# Minibinder mutants against the MGS-like domain of carbamoyl phosphate synthase

The target was the MGS-like domain of the carbamoyl phosphate synthase large chain from *Lactobacillus helveticus*.

Target sequence: MQLPENGNVLLTIEDRDKEKILPIAKRFARIGYRIFATKGTANFLKKNDLHVELVTKVHEDEQADDNILNELRDGKIDLVINTMGHDIEKNSDGFIIRQMAIQQNVPLLTALDTADALLKSLENRSFATDALK

Starting binder: MSKSEEVVNYIVKKFGVDENGKITSEKYKNLDSEEYAEAFKKVIKEFGVAGSVKFSKDEAELLIPGYLIEVVYDENGKPVLQVIKI

Predicted complex (target, then binder):
Amino acid sequence: MQLPENGNVLLTIEDRDKEKILPIAKRFARIGYRIFATKGTANFLKKNDLHVELVTKVHEDEQADDNILNELRDGKIDLVINTMGHDIEKNSDGFIIRQMAIQQNVPLLTALDTADALLKSLENRSFATDALK
Amino acid sequence: MSKSEEVVNYIVKKFGVDENGKITSEKYKNLDSEEYAEAFKKVIKEFGVAGSVKFSKDEAELLIPGYLIEVVYDENGKPVLQVIKI
């Protein structure tokens, strides 16, 4: 599967990783990605002047069009970055989101180091495209 | 075909990766993430491709020019290989 040039990235980030996700989110926005996030992550990113699409959590309004599982099922999300806390249970939101991404064949990253490395490659791709103009 | 594409094709064949990313080769279908990482290191060394290999409890990854290759585990603990073209 190939990541689109202007894709949709879903961020479901544990509280302790929110400071680390901020520069990553800015870089995704800079290369033209739309950012989707759950409430806590979205509020943090919005305070830092990023355009963020709010999605509802797994156990919130499951009939809402913006429910995170519906967004994944409908193929709207091109990349998931999902960090999980220390107490990972099979019924946790983080685990369910991870399993839905795998089931829907949506690229899934679980480490911010990996997201940083991927962004470096995506940024080089975008720079090369601009240079050809 | 680039060397990175050769590495990807080799891994897909060697691991017996099906259309859903399931690893079906008897040799490779029941490895933990560290064992997948060791396999990745061996492949990039054999092909002479610059790359990095990392692993954690719940994933193994190989980053090479133009591709991120990772193994994640599904709800039944079965490994799934994802090929992400950059």
């Amino acid at each position: 599967m190939q990541l689109p040039e202007n894709g949709n990235v879903l961020l479901t980030i544990e509280d302790r990783d929110k400071e680390k996700i901020l520069p990553i989110a800015k870089r995704f926005a800079r290369i033209g990605y739309r950012i989707f996030a759950t409430k806590g992550t979205a509020n943090f990113l919005k305070k830092n002047d990023l355009h963020v699409e709010l999605v509802t959590k797994v156990h919130e309004d499951e009939q809402a069009d913006d429910n995170i599982l519906n967004e994944l099922r409908d193929g709207k999300i091109d990349l998931v970055i999902n960090t999980m806390g220390h107490d990972i249970e099979k019924n946790s939101d983080g685990f369910i989101i991870r399993q839905m991404a795998i089931q829907q064949n949506v690229p899934l990253l679980t480490a911010l180091d990996t997201a940083d490395a991927l962004l470096k490659s995506l940024e080089n791709r975008s720079f090369a495209t601009d240079a050809l103009k | 075909m680039s060397k990175s594409e050769e590495v990807v094709n080799y891994i897909v064949k060697k691991f017996g990766v099906d259309e859903n990313g399931k690893i079906t080769s008897e040799k490779y279908k029941n490895l933990d993430s560290e064992e997948y990482a060791e396999a990745f290191k061996k492949v990039i060394k054999e092909f002479g491709v610059a790359g990095s290999v990392k692993f954690s409890k719940d994933e193994a990854e190989l980053l090479i020019p133009g591709y991120l290759i990772e193994v994640v585990y599904d709800e039944n603990g079965k490994p799934v290989l994802q090929v992400i073209k950059i």

All structures and binding effects described here came from computational prediction, not from laboratory measurement.

## Strand 3, opposite target Leu108 and Leu109

E70V scored above the starting binder and became the working design. On binder strand 3, glutamate and valine alike only grazed target Leu108 and Leu109. The benefit may have come from removing a charge beside these nonpolar side chains.

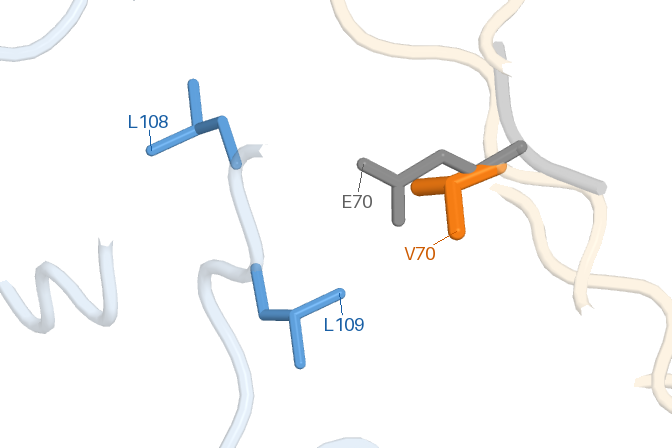
E70V beside target Leu108 and Leu109, with the old side chain gray, the new one orange and target residues blue. Only one of the repeated predictions is pictured each time, with dashes for its possible hydrogen bonds; the discussion ignores those that don't recur across predictions.

N20S+V70Y came out behind in the prediction. Binder loop residue Asn20 had lightly touched target Asn105, but the mutant could not be placed reliably. Tyrosine may be too bulky beside the leucines, although neither mutation was tested alone.

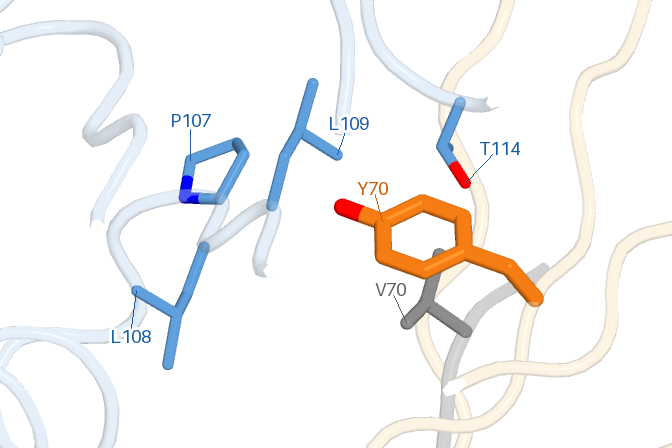
V70Y with target Pro107, Leu108, Leu109 and Thr114.

## Strand 4 and the target's N terminus

Q82I was predicted to bind far more weakly. Binder Gln82, on strand 4, had rested against target Met1 and Leu108 and hydrogen-bonded to the latter's backbone. Isoleucine cannot make that bond and branches close to its own backbone, either of which might explain why no dependable complex emerged.

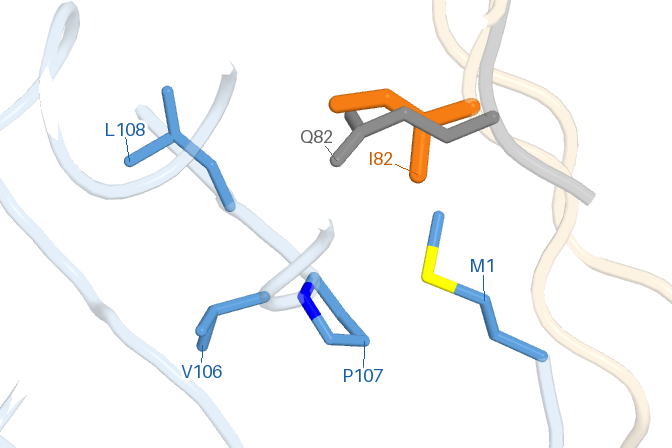
Q82I with target Met1, Val106, Pro107 and Leu108.

K57S+V83I+I84E scored far below the working design, with its placement uncertain. In the binder, Lys57 had brushed target His86 and Asp87, Val83 had paired backbones with target Met1, and Ile84 had lain against target Leu3 and Pro107. Putting a carboxylate on that last, hydrophobic patch was the likeliest cause.

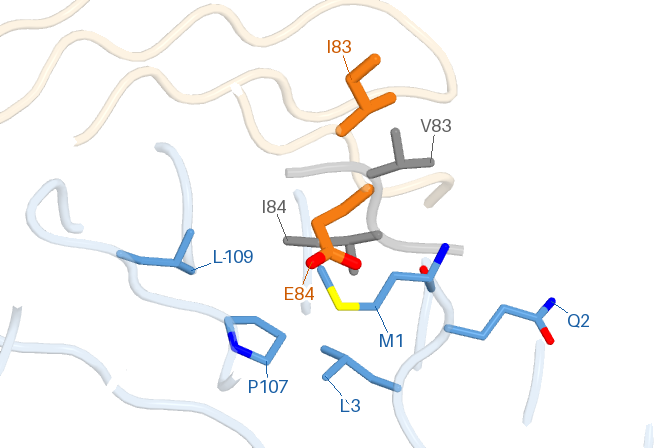
V83I+I84E with target Met1, Gln2, Leu3, Pro107 and Leu109.

Q82M+I84V scored about level and was not kept. Binder Met82 traded glutamine's contacts for packing against target Ile102 and Pro107, while binder Val84 still reached target Leu3 and Pro107. Flexible methionine may have offset the missing hydrogen bond with this new nonpolar contact.

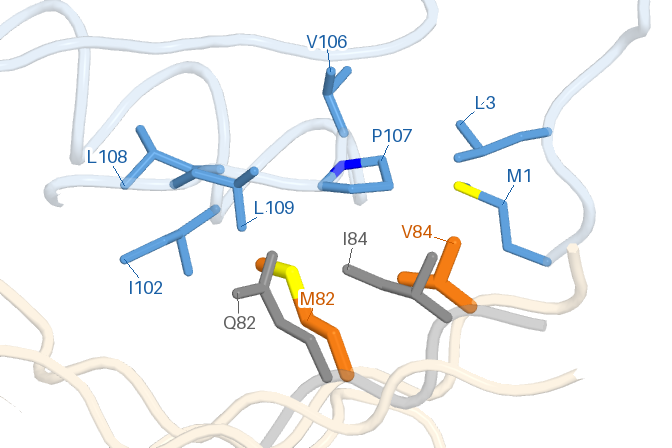
Q82M+I84V with target residues including Leu3, Ile102 and Pro107.

Q82K came out behind, and the model could not settle on a complex. Lysine is flexible too, but its charge probably suited the largely nonpolar surroundings of target Met1 and Leu108 less well than a neutral amide did.

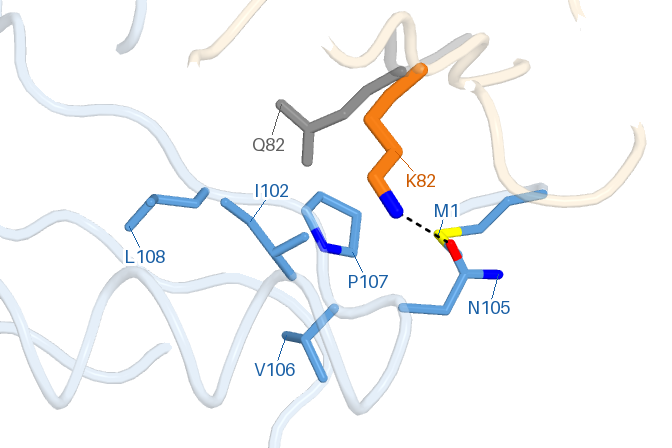
Q82K with target residues including Met1, Ile102 and Leu108.

## Strands 2 and 4, from target Thr114 to Gln2

For E61D+K85V, predicted binding was far weaker, and no reliable arrangement emerged. Binder Glu61, on strand 2, had hydrogen-bonded to target Thr114, while binder Lys85 had lain beside target Gln2 and paired backbones with target Met1 and Leu3. Aspartate's shorter reach and poor fit in strands could explain the drop, but valine may have contributed.

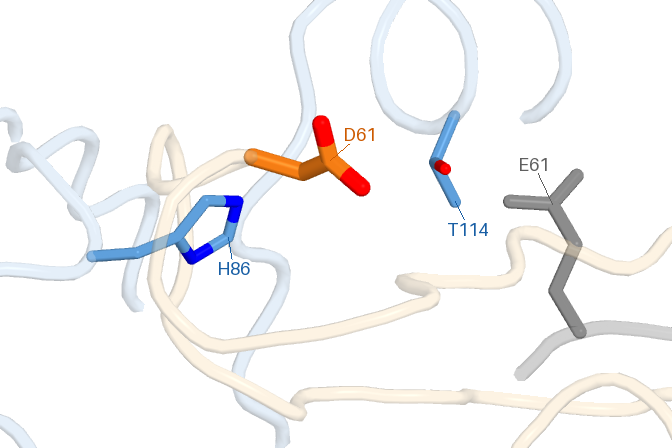
E61D with target His86 and Thr114, the mutant laid onto the earlier design's pose.

G21R+E61A+I84F came out far ahead and became the working design. Binder Phe84 kept the contacts with target Leu3 and Pro107 and added Leu109. Binder Ala61 gave up the hydrogen bond to target Thr114, and binder loop residue Arg21 just reached target Asn105. Elsewhere, binder Lys54, Val70 and Asp74 settled against target Asp113, Leu109 and Ile102, respectively. The sheet may have seated more closely, but no single mutation could be credited.

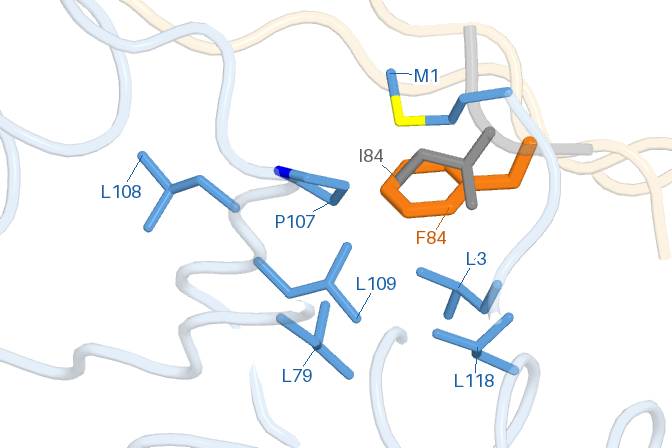
I84F with target residues including Leu3, Pro107 and Leu109.

R21M+K85Y scored below this new working design. Binder Tyr85 kept its backbone bond to target Met1 and added packing there, but binder Met21 had no consistent partner, and binder Val70 lost its hold on target Leu109. Those losses may have outweighed the gain.

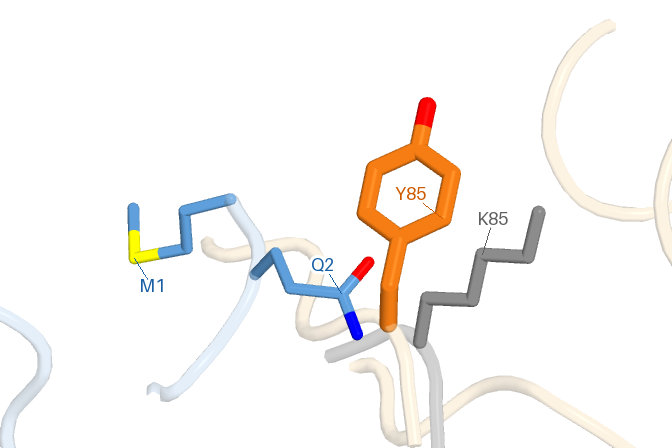
K85Y with target Met1 and Gln2.

K85M left the prediction essentially unchanged and was set aside. Binder Met85 retained the backbone bond to target Met1 and leaned on both that residue and target Gln2. This suggested that lysine's charge was dispensable here.

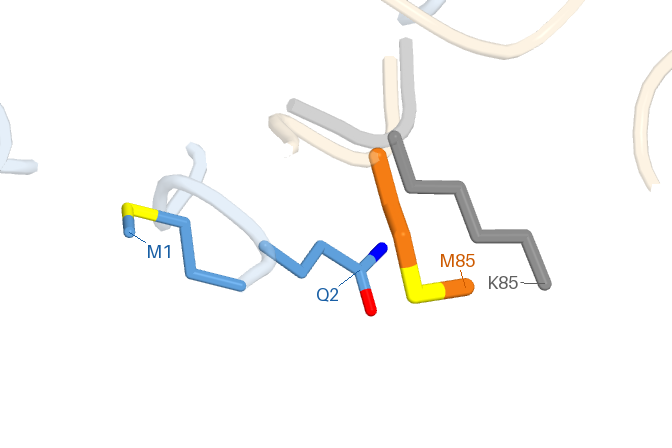
K85M with target Met1 and Gln2.

## Contacts along the target's helices

D74F+V83F was predicted to bind more weakly. On binder strand 3, Asp74 had met target Ile102, whereas phenylalanine only skimmed target Met84. Binder Phe83 lost the backbone pairing with target Met1. The whole binder shifted, gaining contact with target Thr110, Ala111 and Ala117 but losing, among other contacts, the salt bridge from its Asp58 to target Arg98. The exchange was apparently unfavorable.

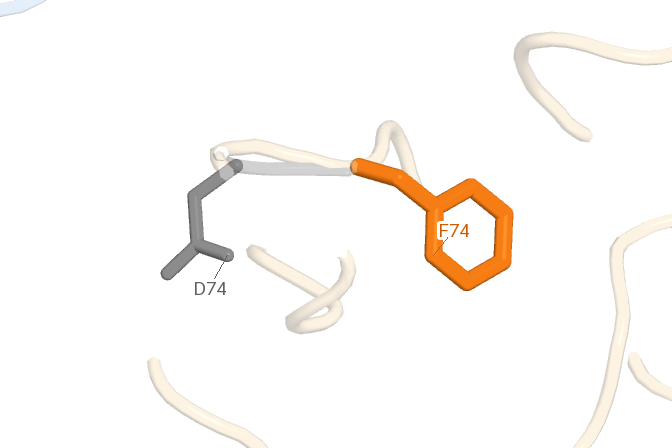
D74F, with the old binder laid onto the new pose and no target residue near enough to draw.

K54R finished roughly even and was not adopted. On binder strand 1, arginine added a salt bridge to the existing contact with target Asp113, while binder Asp74 slipped off target Ile102. An extra salt bridge thus brought no net predicted gain.

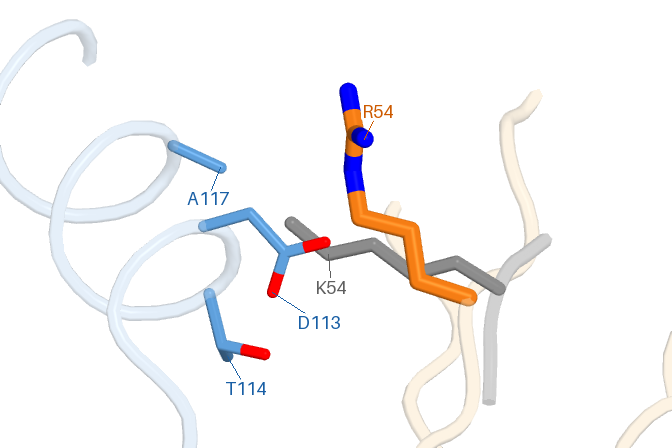
K54R with target Asp113, Thr114 and Ala117.

I86R scored below the working design. The binder's terminal isoleucine had sat against target Ser121, whereas arginine made only glancing contact with target Gln2, Ser121 and Arg125. Lost packing and a nearby like charge were both plausible causes.

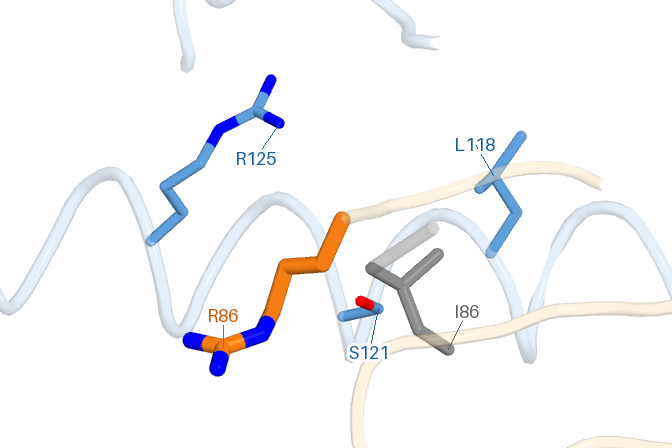
I86R with target Leu118, Ser121 and Arg125.

L68H+V72W+K85L fell far behind in the prediction. On binder strand 3, His68 met target Ala117 and Leu118 where leucine had met Thr114 and Leu118. Binder Trp72 spread beyond valine's partner, target Ile102, onto Arg98, Leu108 and Thr110, while binder Leu85 maintained backbone pairing. Binder Glu59 gained contacts, but binder Lys54 and Asp74 lost their packing and binder Asp58 its salt bridge. Tryptophan may have crowded target Arg98, though the polar histidine could also have been costly.

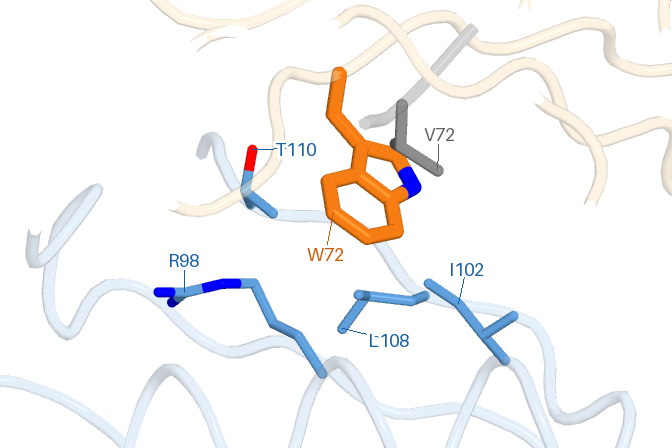
V72W with target Arg98, Ile102, Leu108 and Thr110.

## The target's Leu108 to Ala111 loop and its flanks

R21G+E59K+V70E scored far below the working design and yielded no trustworthy complex. Binder Glu59, on strand 2, had hydrogen-bonded to target Thr110 and Thr114, and lysine cannot accept such bonds. The mutant also removed the arginine near target Asn105 and returned a charge beside target Leu109, so several penalties may have combined.

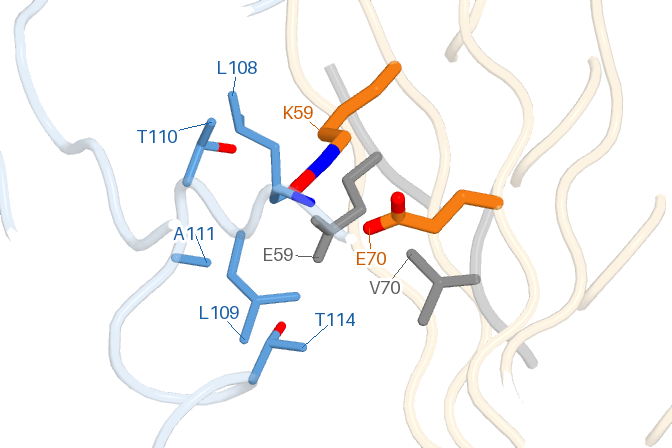
E59K+V70E with target Leu108 through Ala111 and Thr114.

E59T+F84I was predicted to bind more tightly and became the working design. Binder Thr59 lost glutamate's hydrogen bonds and only brushed target Thr110 and Ala111, while binder Ile84 held target Leu3 and Pro107 but not Leu109. These local losses did not explain the gain. It may have arisen elsewhere: binder Asp58 now hydrogen-bonded to target Thr110, and binder Leu63 and Ile86 reached target Ala117 and Leu122, respectively.

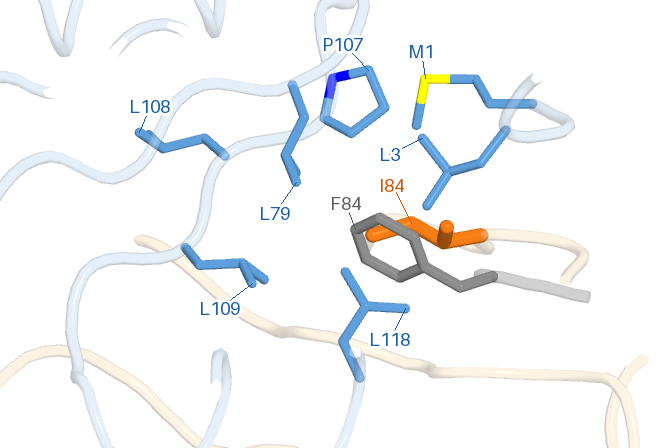
F84I with target residues including Leu3, Pro107 and Leu109.

V72E+Q82E came out far behind, with no credible placement. Binder Val72 had covered target Ile102 and Leu108, and binder Gln82 had bonded to the backbone of that same leucine. Burying neighboring carboxylates there would probably strip them of water without offering enough polar partners.

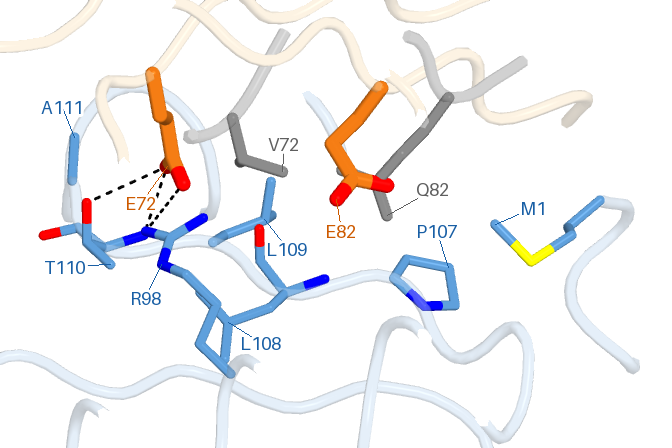
V72E+Q82E with target residues including Met1, Arg98 and Leu108.

D58T+K85L+I86V scored below the working design. In its binder loop, Thr58 kept the hydrogen bond to target Thr110 but lost the salt bridge to target Arg98. Binder Leu85 and Glu75 lost backbone bonds to target Leu3 and Lys90, respectively, and the shorter binder Val86 no longer reached target Leu122. Any of these losses could have mattered.

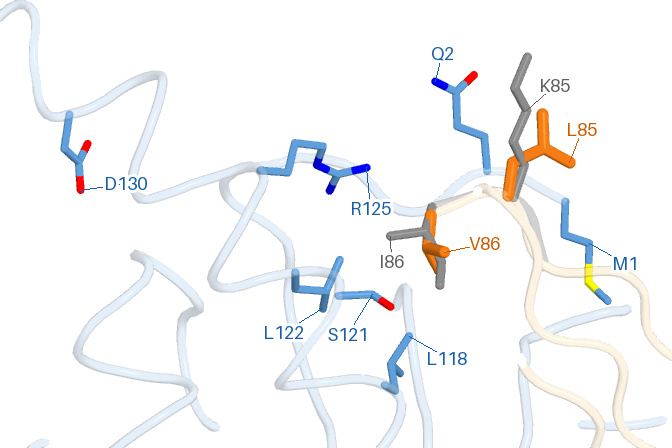
K85L+I86V with target residues including Met1, Gln2, Leu118 and Leu122.

## The whole interface

The best design overall carried G21R+E59T+E61A+E70V and scored far above the starting binder, with a confidently predicted interface.

Final binder: MSKSEEVVNYIVKKFGVDENRKITSEKYKNLDSEEYAEAFKKVIKEFGVAGSVKFSKDTAALLIPGYLIVVVYDENGKPVLQVIKI

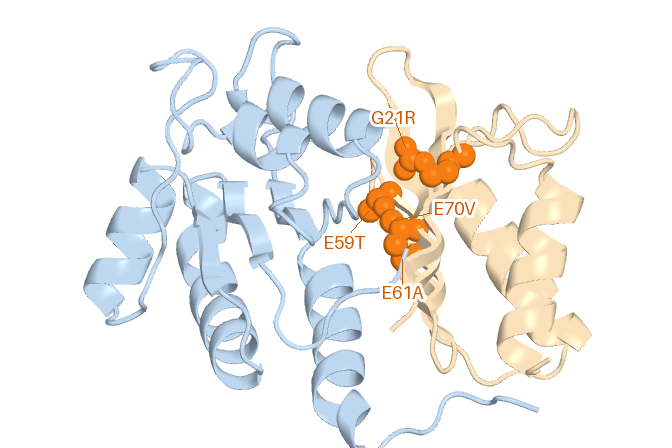
The final complex, with the target pale blue, the binder pale orange and side chains that differ from the start as orange spheres.

The predictions favored a binder sheet with mostly modest hydrophobic side chains: Val70 near target Leu108 and Leu109, Val72 and Val80 on target Ile102, Leu63 on target Ala117, and Leu68 and Ile86 on target Leu118. Binder position 84 accommodated isoleucine, valine or phenylalanine against target Leu3 and Pro107.

Among polar contacts, they favored binder Gln82 bonding to the backbone of target Leu108, binder Asp58 engaging target Arg98 and Thr110, and backbone pairing of binder positions 83 and 85 with the target's N terminus. The best design also set its Arg21 against target Asn105, its Lys54 against target Asp113 and its Glu75 against target Phe95 and Gln99. Its positions 59 and 61 were small and neutral, though neither was changed alone.

The predictions disfavored charge at binder positions 70, 82 and 86, and isoleucine at 82. With less certainty, because the mutations came in groups, they also argued against charge at binder positions 72 and 84, large aromatics at 70, 72, 74 and 83, and losing the salt bridge to target Arg98.